Scientist: The target is an Rrf2 family transcription regulator from Lactobacillaceae: MQLAKSFEQAACVLVLLATQQPEIPLTADVLHERIGGSASYIRKIIRKLVVAGLVTSTSGNNGGVHLARSPEDISITDVVAAIEGTLQTFPNYGYFDRVFKDVEPVAHEGTKVVNGIFSRADQLWLDFLDQQKLATLIKELLVVTQIPVLDWTNYSDDKMAQLNALLSRMRAHK

The starting design is a 78-residue minibinder: MPKTRKEAAELYAYYLSLAKKASGEDAKKYLIIMAEIVEDMEKRFGPDGLEVYDDVADEDMEIADEAEELLKKVRAAQ

Modelled complex:
Amino acid sequence: MQLAKSFEQAACVLVLLATQQPEIPLTADVLHERIGGSASYIRKIIRKLVVAGLVTSTSGNNGGVHLARSPEDISITDVVAAIEGTLQTFPNYGYFDRVFKDVEPVAHEGTKVVNGIFSRADQLWLDFLDQQKLATLIKELLVVTQIPVLDWTNYSDDKMAQLNALLSRMRAHK
Amino acid sequence: MPKTRKEAAELYAYYLSLAKKASGEDAKKYLIIMAEIVEDMEKRFGPDGLEVYDDVADEDMEIADEAEELLKKVRAAQ
């Protein structure tokens, strides 16, 4: 059991958006250039995030992709739901039902006990991740106490020193 | 061109299946149609127009990239 590759790509999209200065919106093209992979697949991921209410996207010359919520209000569970849909680790292929088709209570009730065990485990997993906010993830990733305001459209080789200097100053503040 | 996003998604899937079976100029024609559907849907519906990708398998998204690149080349030659 493992999260899809697109979950990691979606999380990267959200991290880039959460740290991007609002005056210079990120486009799908810039997001793709930074993340890599398939350009069309990145656009598909952005759509999933829009449908889930995590981002907004506008077209036109000054269009771009924006967070729809504060990074403090987006949980890892929100991203899992946007990408994976409903979590169901035990899909019930019917083998218990077949084995016990003439045995009560399975003959009438099915395997509700087995489904119940995994449904509760799934909910515990989701509840834990719902406490893990995007804002906290970003601060831990970048080793900072505040979410930085960056410009991912402007980090060529000659600009990377500025990014690292900014992060160093932020880490020095207590 | 399809009138609704659901019709567009169905038509996209149809031409994707044809493109996977075809070769040469027939495949190129189907790829161009696929990219034109996306272009039209995005212009009319914004991000919602990308519903055409919802049922495309992950391994087939590289073909979607090929379609977009081919249309870009065709438009640049005009």
């Amino acid at each position: 059991m493992q999260l899809a590759k697109s979950f990691e790509q979606a999380a990267c999209v959200l991290v880039l958006l959460a740290t991007q200065q609002p005056e210079i919106p990120l486009t799908a093209d810039v997001l793709h250039e930074r993340i890599g992979g398939s350009a069309s697949y990145i656009r598909k991921i952005i759509r999933k995030l829009v449908v889930a209410g995590l981002v907004t996207s506008t077209s036109g010359n000054n269009g771009g992709v924006h967070l729809a919520r504060s990074p403090e209000d987006i949980s890892i569970t929100d991203v899992v739901a946007a990408i994976e849909g409903t979590l169901q680790t035990f899909p019930n292929y019917g083998y218990f039902d077949r084995v016990f088709k003439d045995v009560e209570p399975v003959a009438h009730e099915g395997t509700k006990v087995v489904n119940g065990i995994f449904s509760r485990a799934d909910q515990l997993w989701l509840d834990f991740l719902d406490q893990q906010k995007l804002a906290t993830l970003i601060k831990e990733l970048l080793v900072v106490t505040q979410i930085p305001v960056l410009d991912w459209t402007n980090y060529s080789d000659d600009k990377m020193a500025q990014l690292n200097a900014l992060l160093s100053r932020m880490r020095a503040h207590k | 061109m399809p009138k609704t996003r659901k019709e567009a998604a169905e038509l996209y899937a149809y031409y994707l299946s044809l493109a996977k079976k075809a070769s040469g100029e027939d495949a190129k024609k189907y790829l161009i149609i696929m990219a034109e559907i996306v272009e039209d849907m995005e212009k009319r519906f914004g991000p919602d127009g990308l519903e055409v990708y919802d049922d495309v398998a992950d391994e087939d998204m590289e073909i979607a990239d090929e379609a977009e690149e081919l249309l870009k080349k065709v438009r640049a030659a005009q």

How does it sit?

Colleague: Binder helices 3 and 4 make most of the contact. L50 lies against target R43 and R47, Y53 against S40 and K44, and M61 against S40, Y41 and K44. Binder E42 forms a salt bridge with target R43, as D48 and D54 do with R47. These structures and all the outcomes are computed predictions, with no binding measurements behind them.

Scientist: What does the first trial, E51D with D65R, do?

Colleague: It is predicted to weaken binding. Binder E51 rests on target R47, and D65 hydrogen-bonds to S38, S40 and the backbone of A39 and S40. The variant has no reliable pose. Arginine cannot accept those bonds, though either swap could be responsible.

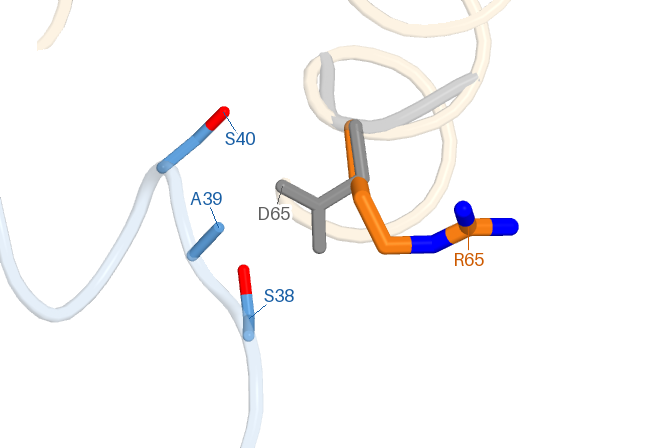
D65R overlaid on the earlier pose by target S38, A39 and S40, with the old side chain gray, the new orange and the target blue. Throughout, dashed lines are the polar contacts of just the one model drawn; the discussion ignores those that don't recur across predictions.

Scientist: And Y53K?

Colleague: This is predicted to weaken binding too, leaving the placement uncertain. Lysine replaces the ring lying on target S40 and K44, probably losing packing and adding repulsion.

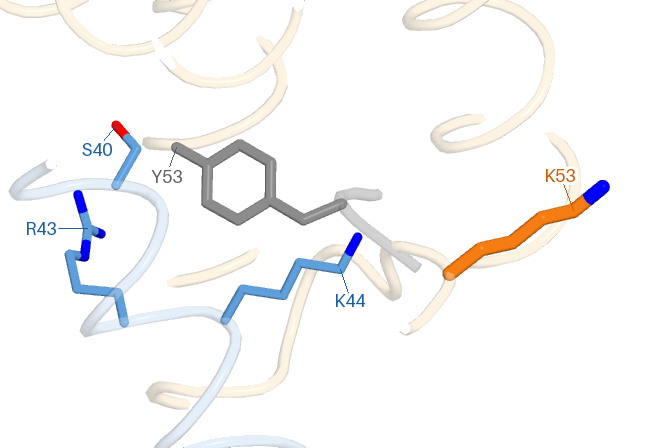
Y53K overlaid on the earlier pose, with target S40, R43 and K44.

Scientist: What about D65E?

Colleague: It is predicted to strengthen binding greatly and becomes the template, the design that further swaps build on. Glutamate keeps the hydrogen bonds and adds packing on target A39, so its extra carbon may give a more comfortable reach. Other contacts shift too: binder E51 gains a salt bridge to R47 and P47 meets target V65, while D48 loses its bonds to R47.

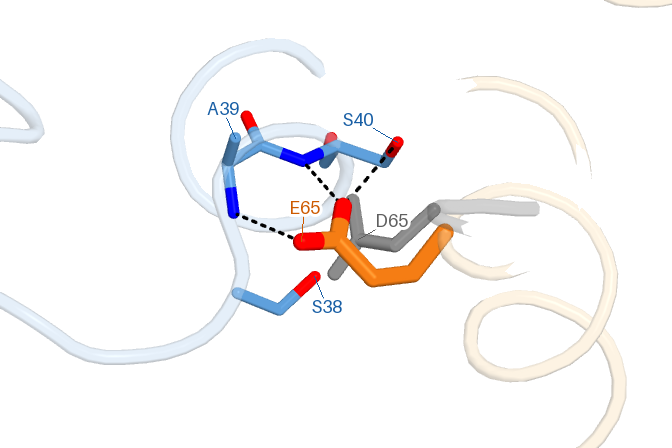
D65E with target S38, A39 and S40.

Scientist: How does D58T fare?

Colleague: It is predicted to weaken binding sharply. Binder D58, early in helix 4, hydrogen-bonds to target Y41 and packs against it. With threonine, shorter in reach and uncharged, no dependable pose emerges.

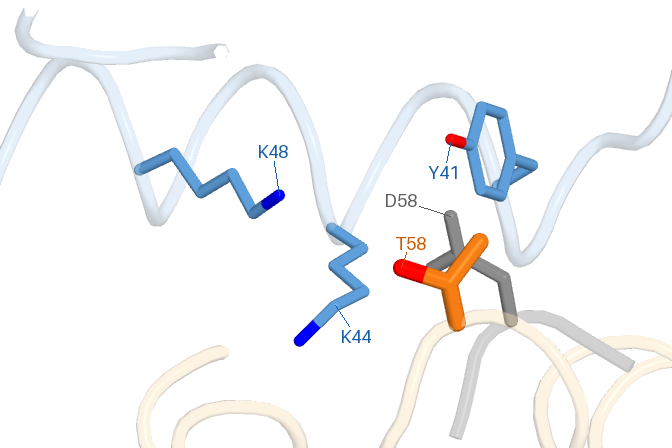
D58T with target Y41, K44 and K48.

Scientist: And R44Q, in helix 2?

Colleague: That is predicted to weaken binding. Binder R44 only grazes target G60, glutamine makes no lasting contact, and D58 gains a salt bridge to target K48. The contacts don't explain the decline.

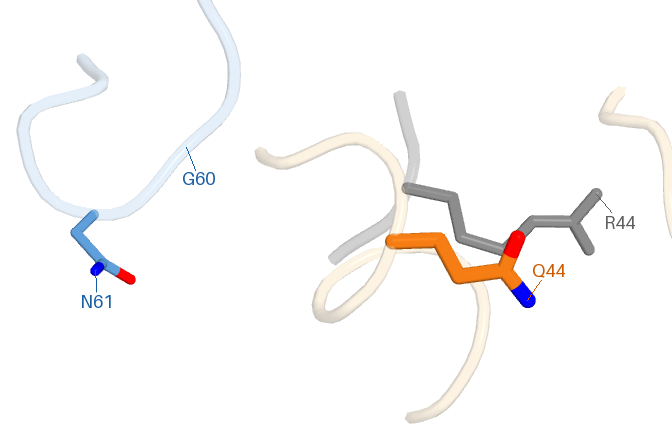
R44Q with target G60 and N61.

Scientist: What happens with D58S?

Colleague: Serine is predicted to weaken binding greatly, again without a trustworthy pose. Neither hydroxyl side chain replaces aspartate, which suggests that the carboxylate matters beside target Y41.

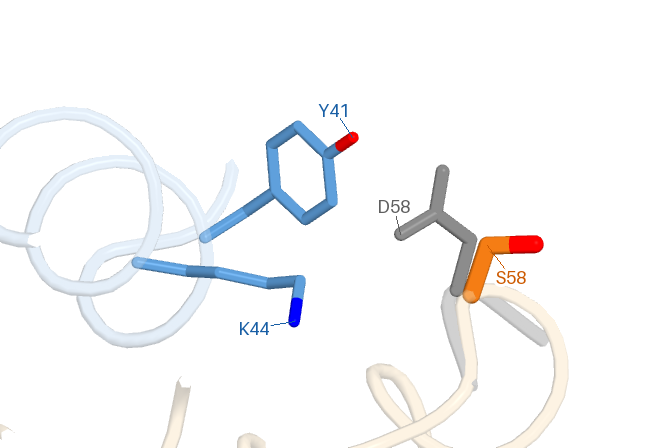
D58S overlaid on the earlier pose, with target Y41 and K44.

Scientist: What about E36K together with A57S?

Colleague: The pair is predicted to strengthen binding, and both join the template. Neither position 36 in helix 2 nor 57 in a loop steadily touches the target, before or after. The contacts offer no explanation, and neither swap can be credited alone.

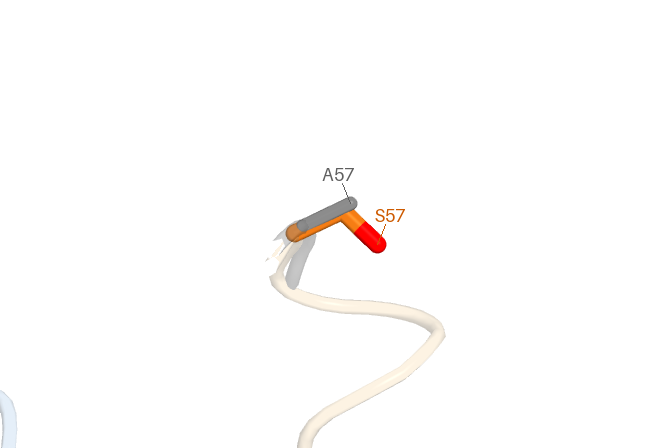
A57S, with no target residue close enough to draw.

Scientist: And D54Y with E68L?

Colleague: Together they are predicted to weaken binding severely, and the pose becomes doubtful. Binder D54 packs and forms a salt bridge with target R47, while E68 just brushes S40. Losing the bridge is a plausible cause, but the swaps aren't separated.

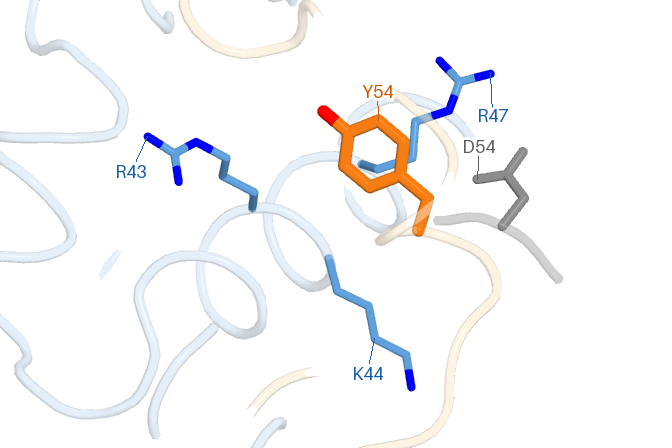
D54Y with target R43, K44 and R47.

Scientist: What does V38G do?

Colleague: It is predicted to weaken binding greatly, with no settled pose. Binder V38 has no steady target contact, so the cause may be internal: glycine could loosen helix 2.

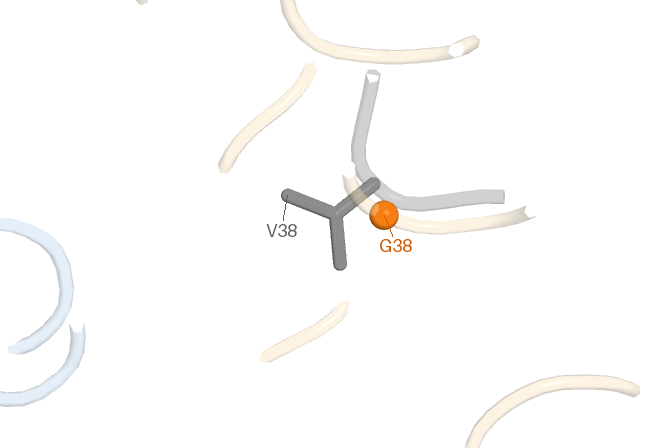
V38G, with no target residue near enough to show.

Scientist: How about L50H?

Colleague: Histidine is predicted to weaken binding substantially. Leucine packs against target R43 and R47, whereas histidine keeps only R43. The more polar side chain seems to cover this patch less well, even though binder Y53 picks up contact with S40.

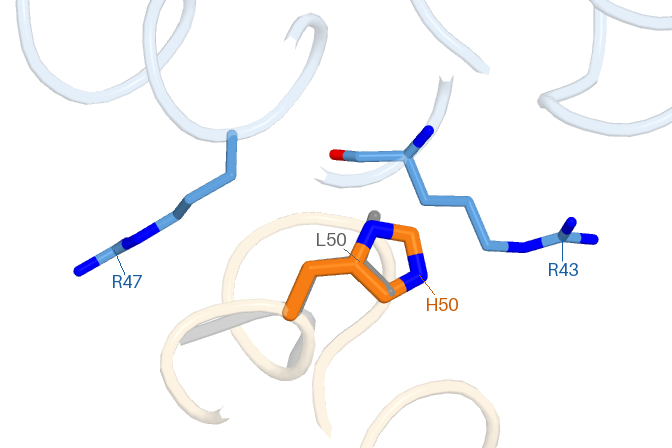
L50H with target R43 and R47.

Scientist: And F45T?

Colleague: That swap is predicted to weaken binding greatly, leaving no clear placement. Binder F45 only skims target S57 and S59, which explains little. Its ring may instead support helix 2.

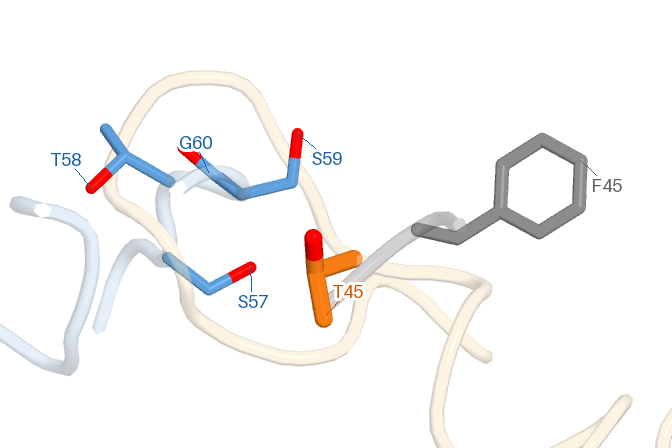
F45T overlaid on the earlier pose, with target S57, T58, S59 and G60.

Scientist: What comes of E42I with E51N?

Colleague: They are predicted to weaken binding sharply, and the pose is unreliable. Binder E42 packs and forms a salt bridge with target R43, and E51 lies against R47. Removing acids beside arginines probably hurts, though each swap's share is unknown.

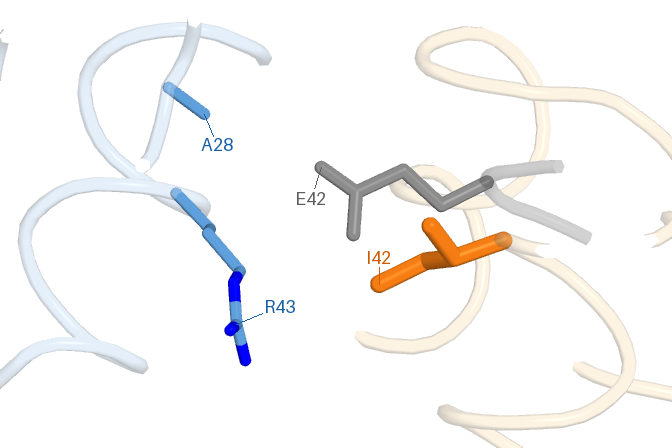
E42I with target A28 and R43.

Scientist: And P47K?

Colleague: Lysine is predicted to weaken binding greatly. The binder's proline in helix 3 nestles against target I46, S57 and V65, a largely nonpolar spot. A long, charged side chain likely fits poorly there, and no convincing pose remains.

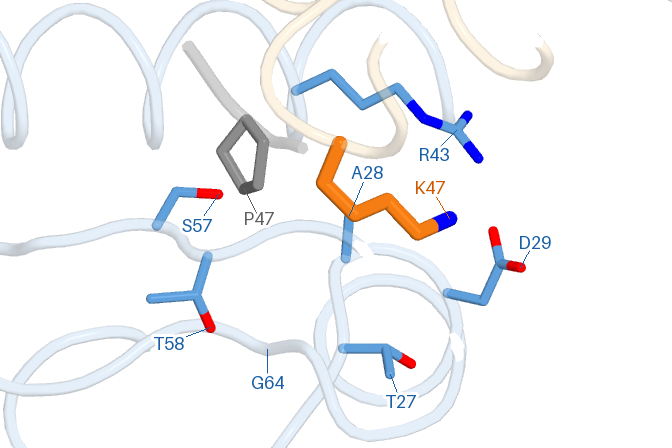
P47K with nearby target residues including A28, R43 and S57.

Scientist: What about L50Y?

Colleague: It is predicted to strengthen binding and enters the template. Tyrosine keeps leucine's contacts with target R43 and R47 and also reaches A28 and I46, so its broad ring apparently fills the patch better. Binder E68 gains a salt bridge to R43, while E42 stops packing on that arginine.

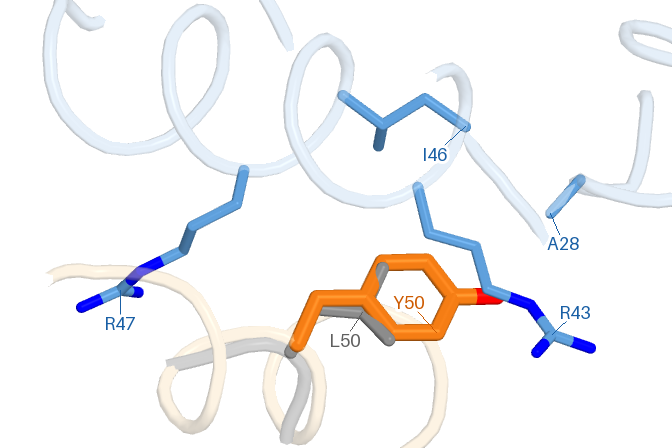
L50Y with target A28, R43, I46 and R47.

Scientist: How does E65R fare?

Colleague: It is predicted to weaken binding drastically, with no credible pose. Binder E65 hydrogen-bonds to target S38, S40 and the backbone where a helix begins. Exposed backbone NH groups there suit an acid, and arginine offers donors and a positive charge instead.

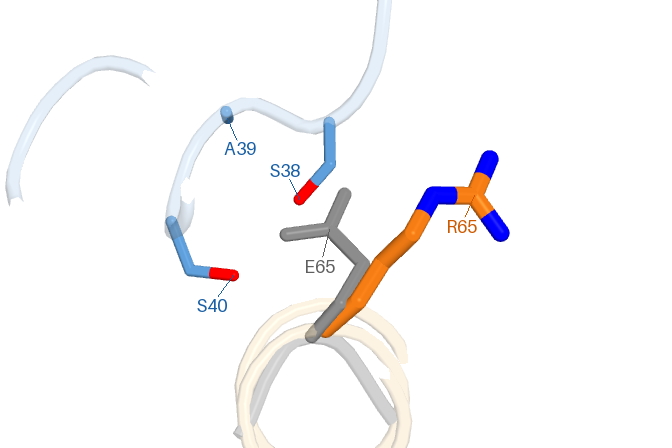
E65R overlaid on the earlier pose, with target S38, A39 and S40.

Scientist: And A64P?

Colleague: Proline is predicted to weaken binding greatly, and the placement becomes uncertain. Binder A64 hardly meets target S40, but it sits in helix 4 between M61 and E65. Proline probably distorts the helix that presents them.

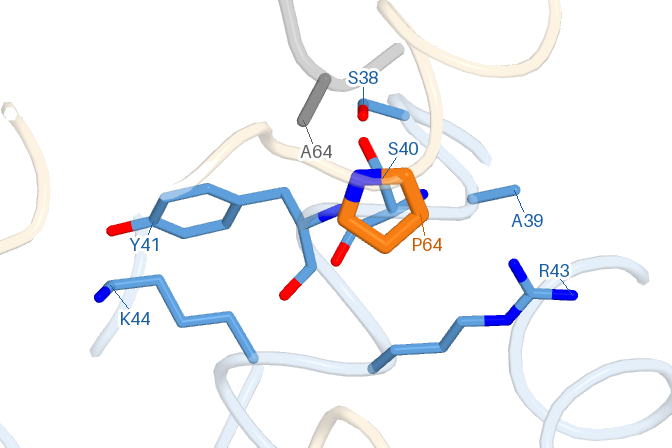
A64P overlaid on the earlier pose, with target S38 to Y41, R43 and K44.

Scientist: What does Y50R do?

Colleague: It is predicted to weaken binding severely, leaving no firm pose. It removes the ring lying on target A28, R43, I46 and R47 and puts a positive charge by those arginines. Length alone seems insufficient here.

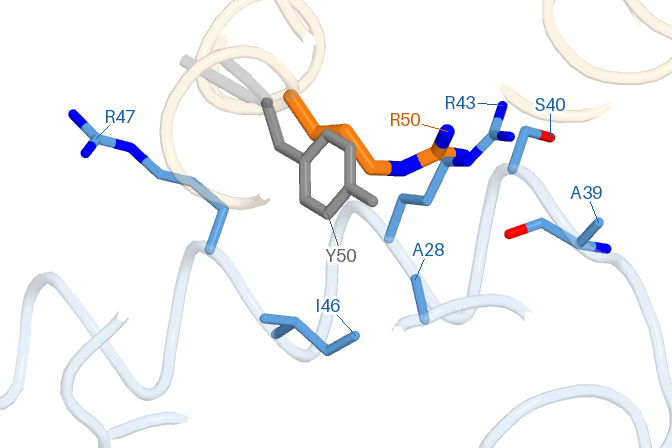
Y50R overlaid on the earlier pose, with target residues including A28, R43, I46 and R47.

Scientist: And E51R with E65K?

Colleague: This pair is predicted to weaken binding greatly, without a dependable pose. Binder E51 forms a salt bridge with target R47, and E65 bonds around S38 to S40. Both charges are reversed. The result agrees with E65R, but doesn't isolate either swap.

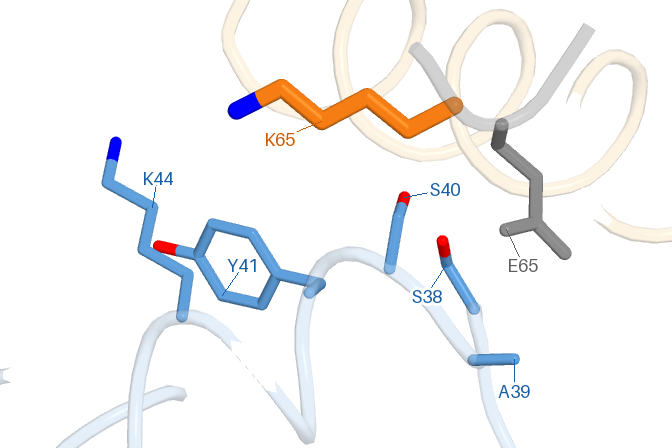
E65K with target S38, A39, S40, Y41 and K44.

Scientist: Which design comes out best overall?

Colleague: The one carrying E36K, L50Y, A57S and D65E. It has a confidently modelled interface and is predicted to bind much more strongly than the start.

Its sequence is: MPKTRKEAAELYAYYLSLAKKASGEDAKKYLIIMAKIVEDMEKRFGPDGYEVYDDVSDEDMEIAEEAEELLKKVRAAQ

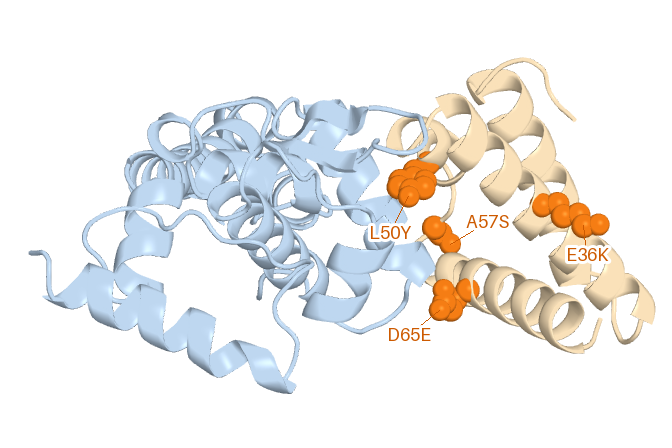
The final complex, with the target pale blue, the binder pale orange and side chains that differ from the start as orange spheres.

Scientist: So what does this target want from a binder?

Colleague: The predictions favor acids around nonpolar and aromatic contacts. Glutamate at binder position 65 suits target S38 to S40, and aspartate at 58 suits Y41. Tyrosine at 50 covers A28, R43, I46 and R47, Y53 lies against R43 and K44, and compact P47 meets S57 and V65.

Binder E42 and E68 pair with target R43, and E51 and D54 with R47, although these acids change only in paired swaps. M61 packs on S40, Y41 and K44, but is never varied.

The predictions disfavor positive side chains at binder positions 47, 50, 53 and 65, histidine at 50, and serine or threonine at 58. They also favor keeping V38, R44, F45 and A64, despite how little those residues touch the target, and avoiding glycine at 38 or proline at 64, which may disturb the binder's helices.